Interviewer: The binder covers a stretch of endoribonuclease YbeY where strands are flanked by helices and a largely hydrophobic loop.

The target is: MNILIENQQTRHTLSESMIWETAGCILRALDLPDAQLSILIVDDDRIAELNETYLNHQGPTNVISFPMREGLFADITPELLGDVVISADTAFSEARDAEMAFITRFNELLVHGILHLVGYDHVHSEEEAKVMEEKAQWLMTLIEKADTHESGHRR

The starting minibinder is: MSLPAELFFARFFLDLAKNQLDRLDKSGKNSGLAKGNRAHIKARIKYFSIKEAYYEKKVKELEAAQ

Predicted complex (target, then binder):
Amino acid sequence: MNILIENQQTRHTLSESMIWETAGCILRALDLPDAQLSILIVDDDRIAELNETYLNHQGPTNVISFPMREGLFADITPELLGDVVISADTAFSEARDAEMAFITRFNELLVHGILHLVGYDHVHSEEEAKVMEEKAQWLMTLIEKADTHESGHRR
Amino acid sequence: MSLPAELFFARFFLDLAKNQLDRLDKSGKNSGLAKGNRAHIKARIKYFSIKEAYYEKKVKELEAAQ
């Protein structure tokens, strides 16, 4: 697997090595050992620009996924999943409003972003939406177990 | 979708592909990458090169139709 990370914001502290390990955990759990993806971490201004320009929506959003295994070019590079773009500003404000840790909310957005890249992007029924949510919850439990072992006993 | 809207999106995707290829060229030049990382960059170059060629042609066709 190969995961490219680009952090374009400085407002919120994030460990690129921890994001790399978390994304690796997600990909291994999905049985995608050869997968390739990029993760772009931005502020609200940058993600609003992408959201307005690419998706024709106004304002910032929490996560945008650009799947490369869909559409006209889907078969060119089958190992290349695509890109996940996360606003650290929106992740932080959502975590605060939900009274959860910033990194927990960031990891939830990363999980959802990757699940969209692998084909959970098309919800055709409540059953499919439930399957995606159950998968996301399962992945979050794996991430939390891995973080506990790596972080040791201190926080 | 209207012809002006089609031309806007075709130009947008063309510019996006060109920007991605420019970034990948600089990235590949500046790193002695592990084999796996080089394969990822090569896959991205292939993907965006094909996308660039497609939208370059589409923009020309749409401009001729104006």
């Amino acid at each position: 697997m190969n995961i490219l990370i680009e952090n374009q914001q400085t407002r919120h502290t994030l460990s690129e090595s921890m994001i790399w390990e978390t994304a690796g955990c997600i990909l291994r759990a999905l049985d995608l050992p050869d997968a390739q993806l990029s993760i772009l971490i931005v502020d609200d201004d940058r993600i609003a620009e992408l959201n307005e320009t690419y998706l024709n929506h106004q304002g910032p959003t929490n996560v945008i996924s650009f799947p490369m295994r869909e559409g006209l070019f889907a078969d060119i590079t089958p190992e290349l999943l695509g890109d996940v773009v996360i606003s650290a500003d929106t992740a932080f404000s959502e975590a605060r409003d939900a009274e959860m840790a910033f990194i927990t909310r960031f990891n939830e957005l990363l999980v959802h972003g990757i699940l969209h890249l692998v084909g959970y992007d098309h919800v055709h029924s409540e059953e499919e939406a439930k399957v995606m949510e159950e998968k996301a919850q399962w992945l979050m439990t794996l991430i939390e177990k891995a973080d506990t072992h790596e972080s040791g006993h201190r926080r | 979708m209207s012809l002006p809207a089609e031309l806007f999106f075709a130009r947008f995707f063309l510019d996006l592909a060109k920007n991605q290829l420019d970034r990948l060229d600089k990235s590949g030049k500046n790193s002695g990458l592990a084999k796996g990382n080089r394969a990822h960059i090569k896959a991205r170059i292939k993907y965006f090169s094909i996308k660039e060629a497609y939208y370059e042609k589409k923009v020309k066709e749409l401009e001729a139709a104006q």

How do they fit together?

Designer: Every structure here is modeled, so each effect on binding is a prediction, not a measurement. The binder's first helix reaches target Thr53 and Tyr54, while its second runs across the strands to the loop around target Phe73.

Interviewer: How does the binder mutant p.Ala39Lys/p.Lys46Glu/p.Tyr54Ile fare?

Designer: It underperforms in silico. In the second helix, Ala39 grazes target Gln36, Lys46 lies against target Ile76 and Thr77, and Tyr54 covers target Leu72 and Phe73. The mutant cannot be placed reliably, so its contacts are unknown.

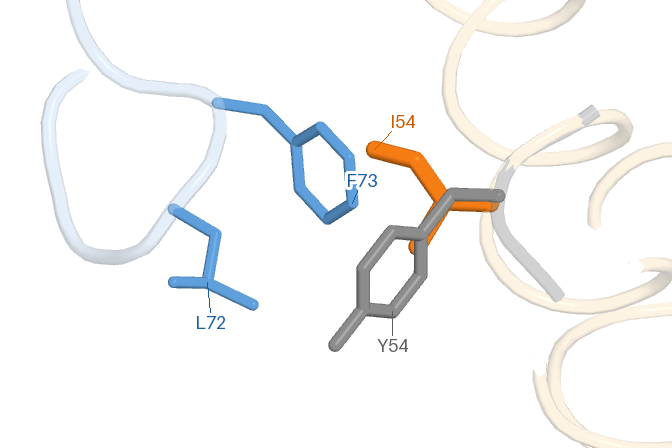
Binder p.Tyr54Ile is overlaid on the earlier pose, old side chain gray and new orange, with target Leu72 and Phe73 blue. Each close-up shows one of several predicted models, with close polar atoms joined by dashes; some don't hold up in repeat predictions, and the text doesn't count them.

Interviewer: And p.Asn37Glu/p.Arg44Lys/p.Ile50Arg?

Designer: Predicted binding is reduced, with no dependable pose. Originally, Asn37 hydrogen-bonds to target Asn2, Arg44 forms a salt bridge with target Asp83, and Ile50 meets target Phe73 and Ile76. That hydrophobic pair may tolerate a charge poorly.

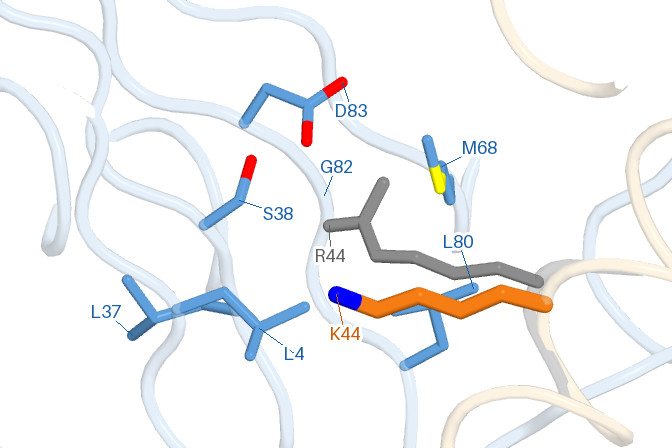
The p.Arg44Lys mutation is overlaid on the earlier pose near target Ser38, Leu80 and Asp83.

Interviewer: What about p.Phe12Glu/p.His40Asn/p.Tyr47Glu?

Designer: It is a poorer predicted binder, of uncertain placement. Three contacting rings go at once: Phe12 from target Thr53 and Tyr54, His40 from the strands, and Tyr47 from the loop.

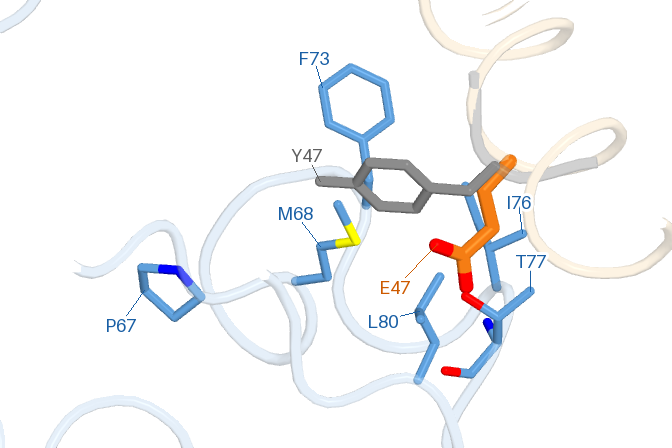
The p.Tyr47Glu mutation is overlaid on the earlier pose near target Met68, Phe73 and Leu80.

Interviewer: And p.Tyr47Ile alone?

Designer: It is inferior by the score. Tyr47 spans target Met68, Phe73 and Leu80. No trustworthy pose emerges for isoleucine, which is hydrophobic but perhaps lacks the ring's reach.

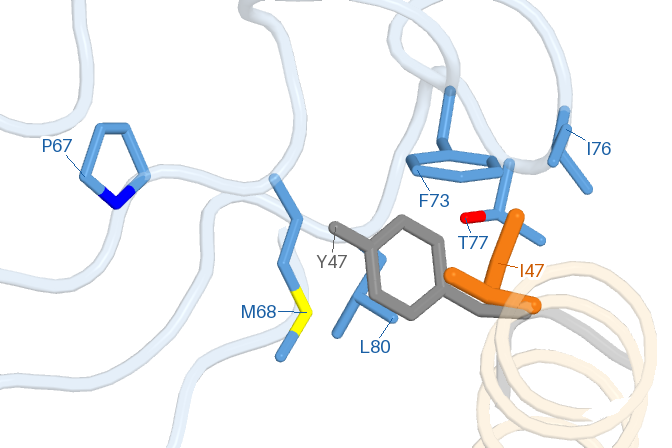
The p.Tyr47Ile mutation is overlaid on the earlier pose near target Met68, Phe73 and Leu80.

Interviewer: What does p.Lys51Arg do?

Designer: It is predicted to diminish binding. Lys51 rests on target Phe73. Arginine keeps the charge, so shape may matter, but its placement is too uncertain to tell.

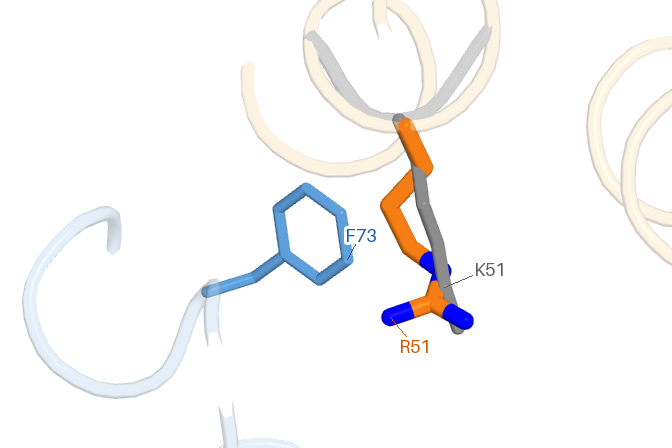
The p.Lys51Arg mutation is overlaid on the earlier pose beside target Phe73.

Interviewer: And p.Phe12Asn, in the first helix?

Designer: Predicted binding is greatly improved, making this the incumbent. Asn12 gives up target Thr53 and Tyr54 and finds no steady partner. However, binder Met1, Phe9 and Phe13 gain target Tyr54, Phe66 and Asp83, respectively, while His40 loses a hydrogen bond to the target backbone and Ala43 leaves target Thr77. The benefit may come from the binder settling differently.

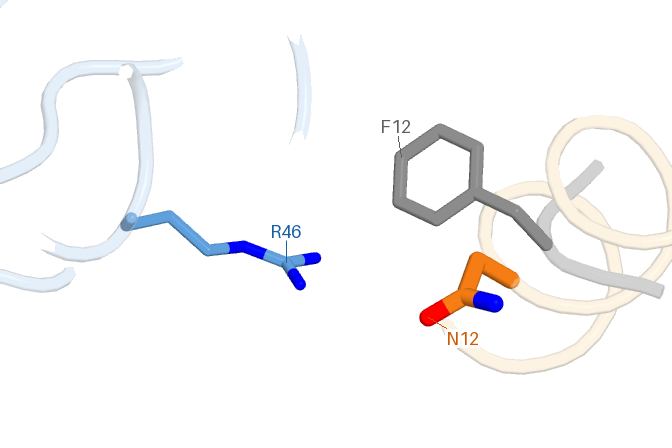
The p.Phe12Asn mutation appears near target Arg46, with the old binder overlaid on the new pose.

Interviewer: What about p.Asn12His?

Designer: It is a far poorer predicted binder, with no reliable pose. Asn12 has no steady contact to lose, so contacts don't explain this.

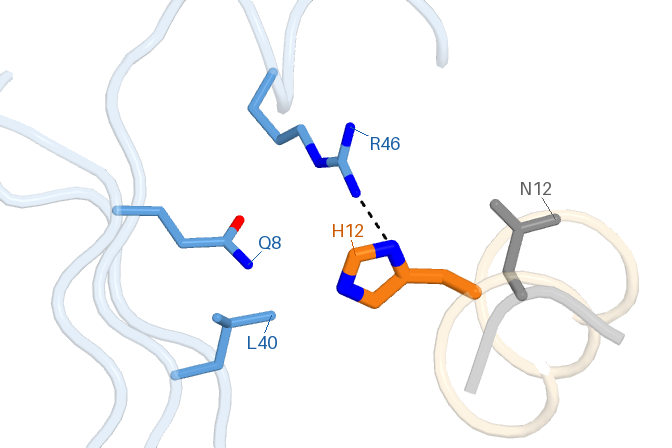
The p.Asn12His mutation appears with target Gln8, Leu40 and Arg46.

Interviewer: And p.Ala43Arg/p.Arg44Leu/p.Lys51Phe?

Designer: It underperforms badly in silico and cannot be positioned confidently. In the incumbent, Ala43 touches target Leu80 and Lys51 target Phe73. Leucine cannot reproduce Arg44's polar bonds to target Ser38 and Asp83, which may contribute.

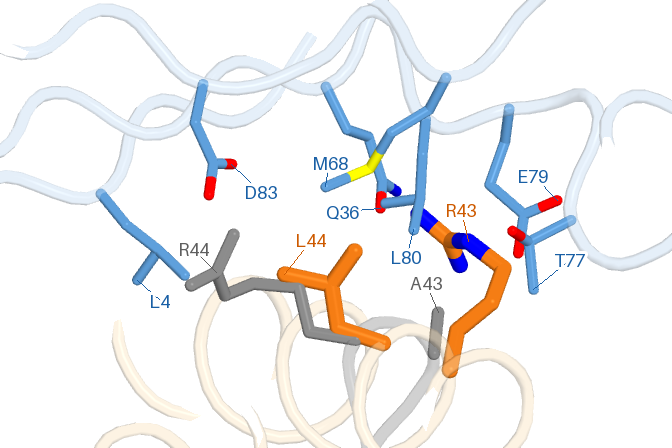
Both p.Arg44Leu and p.Ala43Arg are overlaid on the earlier pose near target Glu79, Leu80 and Asp83.

Interviewer: How about p.Ala43Tyr?

Designer: Predicted binding is essentially unchanged, so the incumbent stays. Tyrosine keeps target Leu80 and adds target Gln36, Thr77 and a hydrogen bond to Glu79. There seems to be room here, but little reward for filling it.

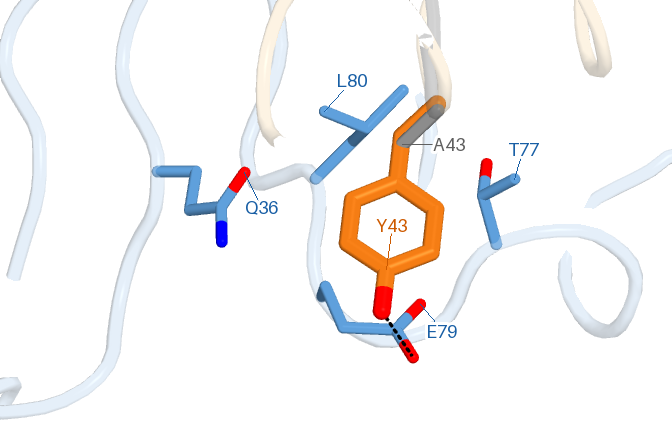
The p.Ala43Tyr mutation appears with target Gln36, Thr77, Glu79 and Leu80.

Interviewer: And p.Ala10Ser/p.Asn12Phe/p.Ile41Leu?

Designer: It outperforms in silico and becomes the incumbent. Phenylalanine returns to different partners, target Leu40, Arg46 and Leu50, a plausible nonpolar bed for its ring. Binder Phe8 and Phe9 gain target Leu50, and Phe13 gains target Val85. Position 10 still lacks a steady contact, and position 41 still touches target Leu4. No single mutation can take the credit.

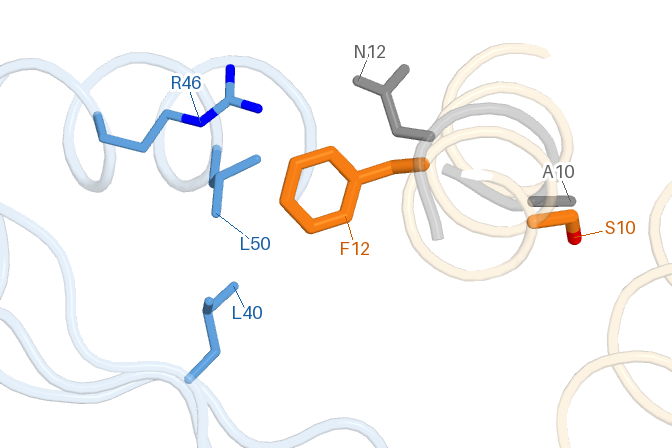
Both p.Asn12Phe and p.Ala10Ser appear with target Leu40, Arg46 and Leu50.

Interviewer: What about p.Phe9Met/p.Asn37Trp/p.His40Leu?

Designer: Predicted binding is reduced. Met9 loses target Thr53, and neither Trp37 nor Leu40 keeps its predecessor's hydrogen bond to target Asn2. That amide probably favors polar partners.

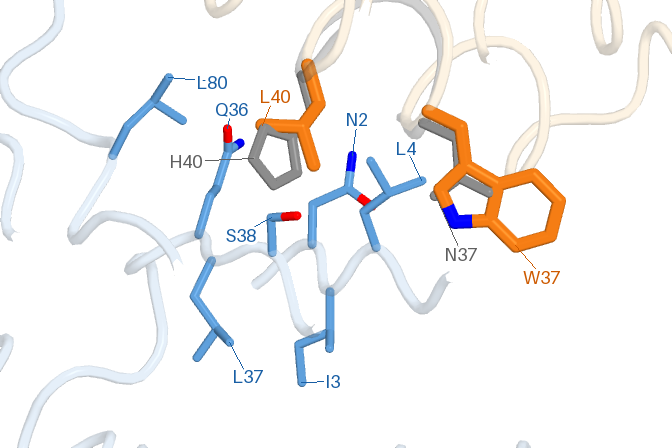
Both p.His40Leu and p.Asn37Trp appear with target Asn2, Leu4 and Gln36.

Interviewer: And p.Phe9Leu/p.Arg44Tyr/p.Lys51Arg?

Designer: By the score, it is inferior. Leu9 loses target Leu50 and Thr53, while Tyr44 trades the salt bridge to target Asp83 for a hydrogen bond. Arg51 keeps target Phe73. Reduced coverage and lost charge pairing could both matter.

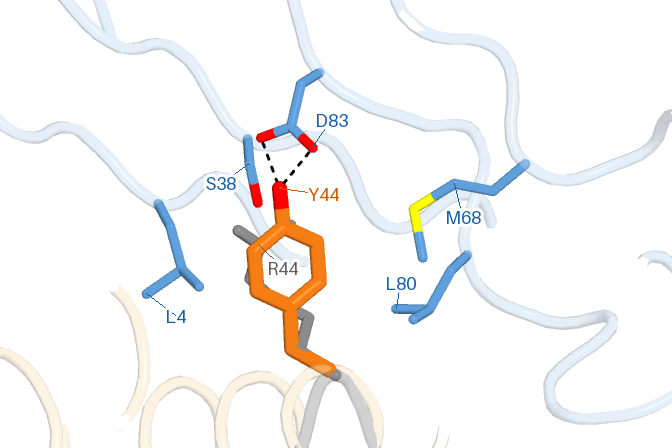
The p.Arg44Tyr mutation appears with target Ser38, Met68 and Asp83.

Interviewer: How does p.Phe12Tyr/p.Arg23Gln/p.Tyr55Arg fare?

Designer: It is predicted to diminish binding. Tyr12 keeps target Leu40 and Leu50 and hydrogen-bonds to target Arg46, and Arg55 stays against target Phe73. In the first helix, Gln23 loses the salt bridge to target Glu6, a possible cost.

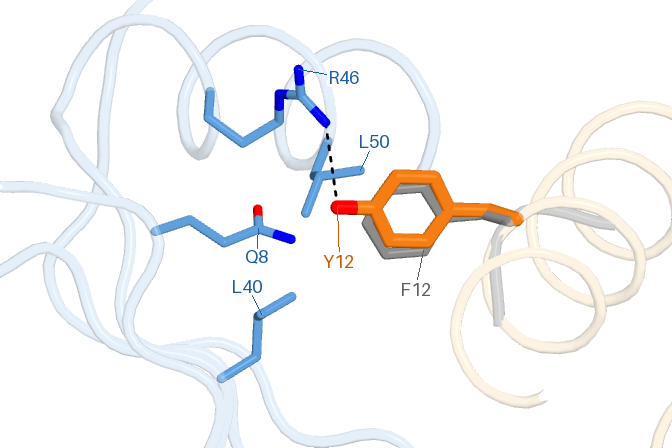
The p.Phe12Tyr mutation appears with target Leu40, Arg46 and Leu50.

Interviewer: And p.Met1Tyr/p.Ala43Val/p.Tyr47Leu?

Designer: It underperforms in silico. At the binder's tip, Tyr1 adds a hydrogen bond to target Tyr54, and Val43 adds target Thr77. But Leu47 exchanges target Phe73 and Ile76 for Leu80, again suggesting that a ring suits this loop better.

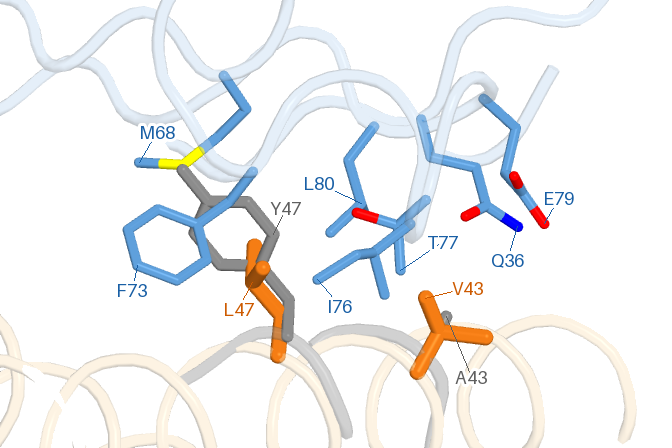
Both p.Tyr47Leu and p.Ala43Val appear with target Met68, Phe73, Ile76 and Leu80.

Interviewer: What about p.Phe12Asp/p.Ala43Arg/p.Arg44Trp?

Designer: Predicted binding is sharply reduced, despite new salt bridges from Asp12 to target Arg46 and from Arg43 to target Glu79. They apparently cannot compensate for losing Phe12's hydrophobic contacts and Arg44's charge pairing with target Asp83.

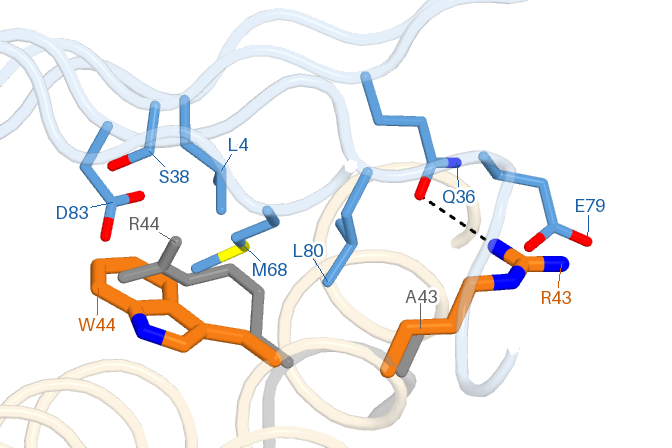
Both p.Arg44Trp and p.Ala43Arg appear with target Gln36, Glu79 and Asp83.

Interviewer: And p.Phe8Ser/p.Arg44Asn/p.Tyr47Lys?

Designer: It is far inferior by the score. Ser8 touches target Tyr54 instead of Leu50 and Thr53, and Asn44 hydrogen-bonds to target Ser38 but lacks the salt bridge. Lys47 bonds to the target backbone around the loop, perhaps too little to pay for putting a charge among hydrophobic residues.

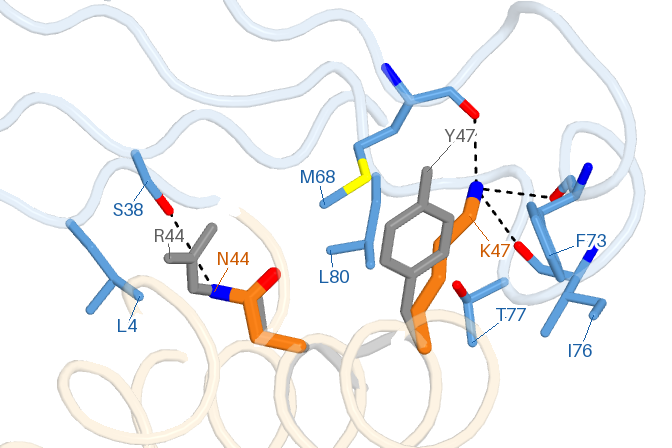
Both p.Tyr47Lys and p.Arg44Asn appear with target Ser38, Met68, Phe73 and Ile76.

Interviewer: What does p.Ala43Thr do?

Designer: Predicted binding stays about level, and the incumbent remains. Threonine keeps target Leu80 and adds Thr77, while binder Lys46 loses target Ile76. The position again looks tolerant.

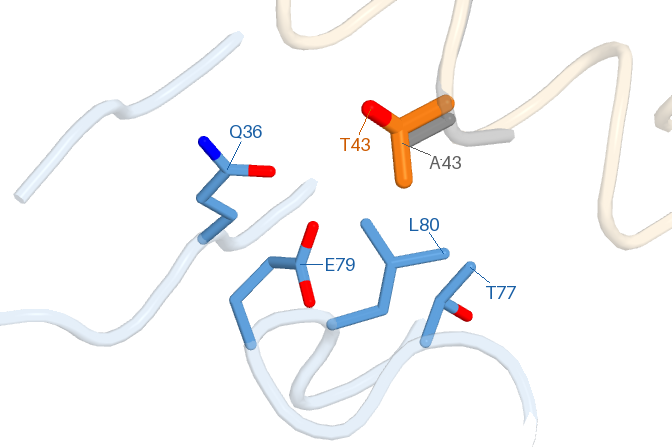
The p.Ala43Thr mutation appears with target Thr77 and Leu80.

Interviewer: And p.Phe12Val/p.Leu16Ala/p.Tyr55Asp?

Designer: It is a much poorer predicted binder. Val12 only brushes target Arg46, Ala16 loses target Glu6 and Leu40, and Asp55 loses target Phe73. The shorter side chains probably leave both helices less well seated.

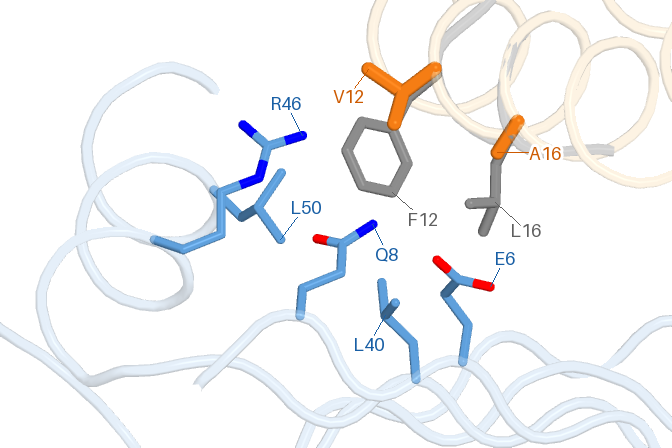
Both p.Phe12Val and p.Leu16Ala appear with target Glu6, Leu40, Arg46 and Leu50.

Interviewer: Which design is best overall?

Designer: The incumbent from p.Ala10Ser/p.Asn12Phe/p.Ile41Leu: MSLPAELFFSRFFLDLAKNQLDRLDKSGKNSGLAKGNRAHLKARIKYFSIKEAYYEKKVKELEAAQ

It is a far better predicted binder than the start, with a confidently modeled interface. Since Phe12 is restored, the net change is just p.Ala10Ser/p.Ile41Leu. Their own contacts don't explain the gain, though together they may alter how the helices sit.

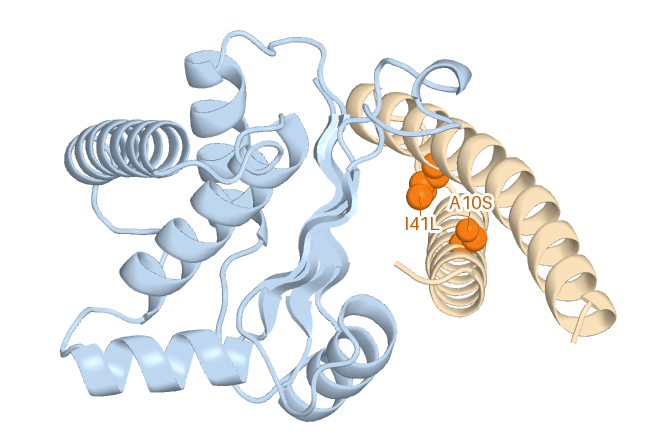
The final complex has the target pale blue and the binder pale orange, with side chains that differ from the start as orange spheres.

Interviewer: So what does this target want from a binder?

Designer: On the first helix, the predictions favor phenylalanines at 8, 9, 12 and 13, plus Leu16, covering target Leu40, Leu50, Phe66 and Val85. On the second, they favor Tyr47 against target Met68 and Phe73, supported by Ile50, Lys51, Tyr54 and Tyr55 of the binder. They also favor polar anchors: Asn37 and His40 for target Asn2, Arg23 for target Glu6, and Arg44 for target Asp83. Much of this is inferred from combined mutations.

They favor keeping Ser10 and Leu41 together, and disfavor shrinking the hydrophobic side chains, swapping them for charged ones, or replacing Arg44. Position 43 accepts tyrosine or threonine, but those extra contacts bring no predicted gain.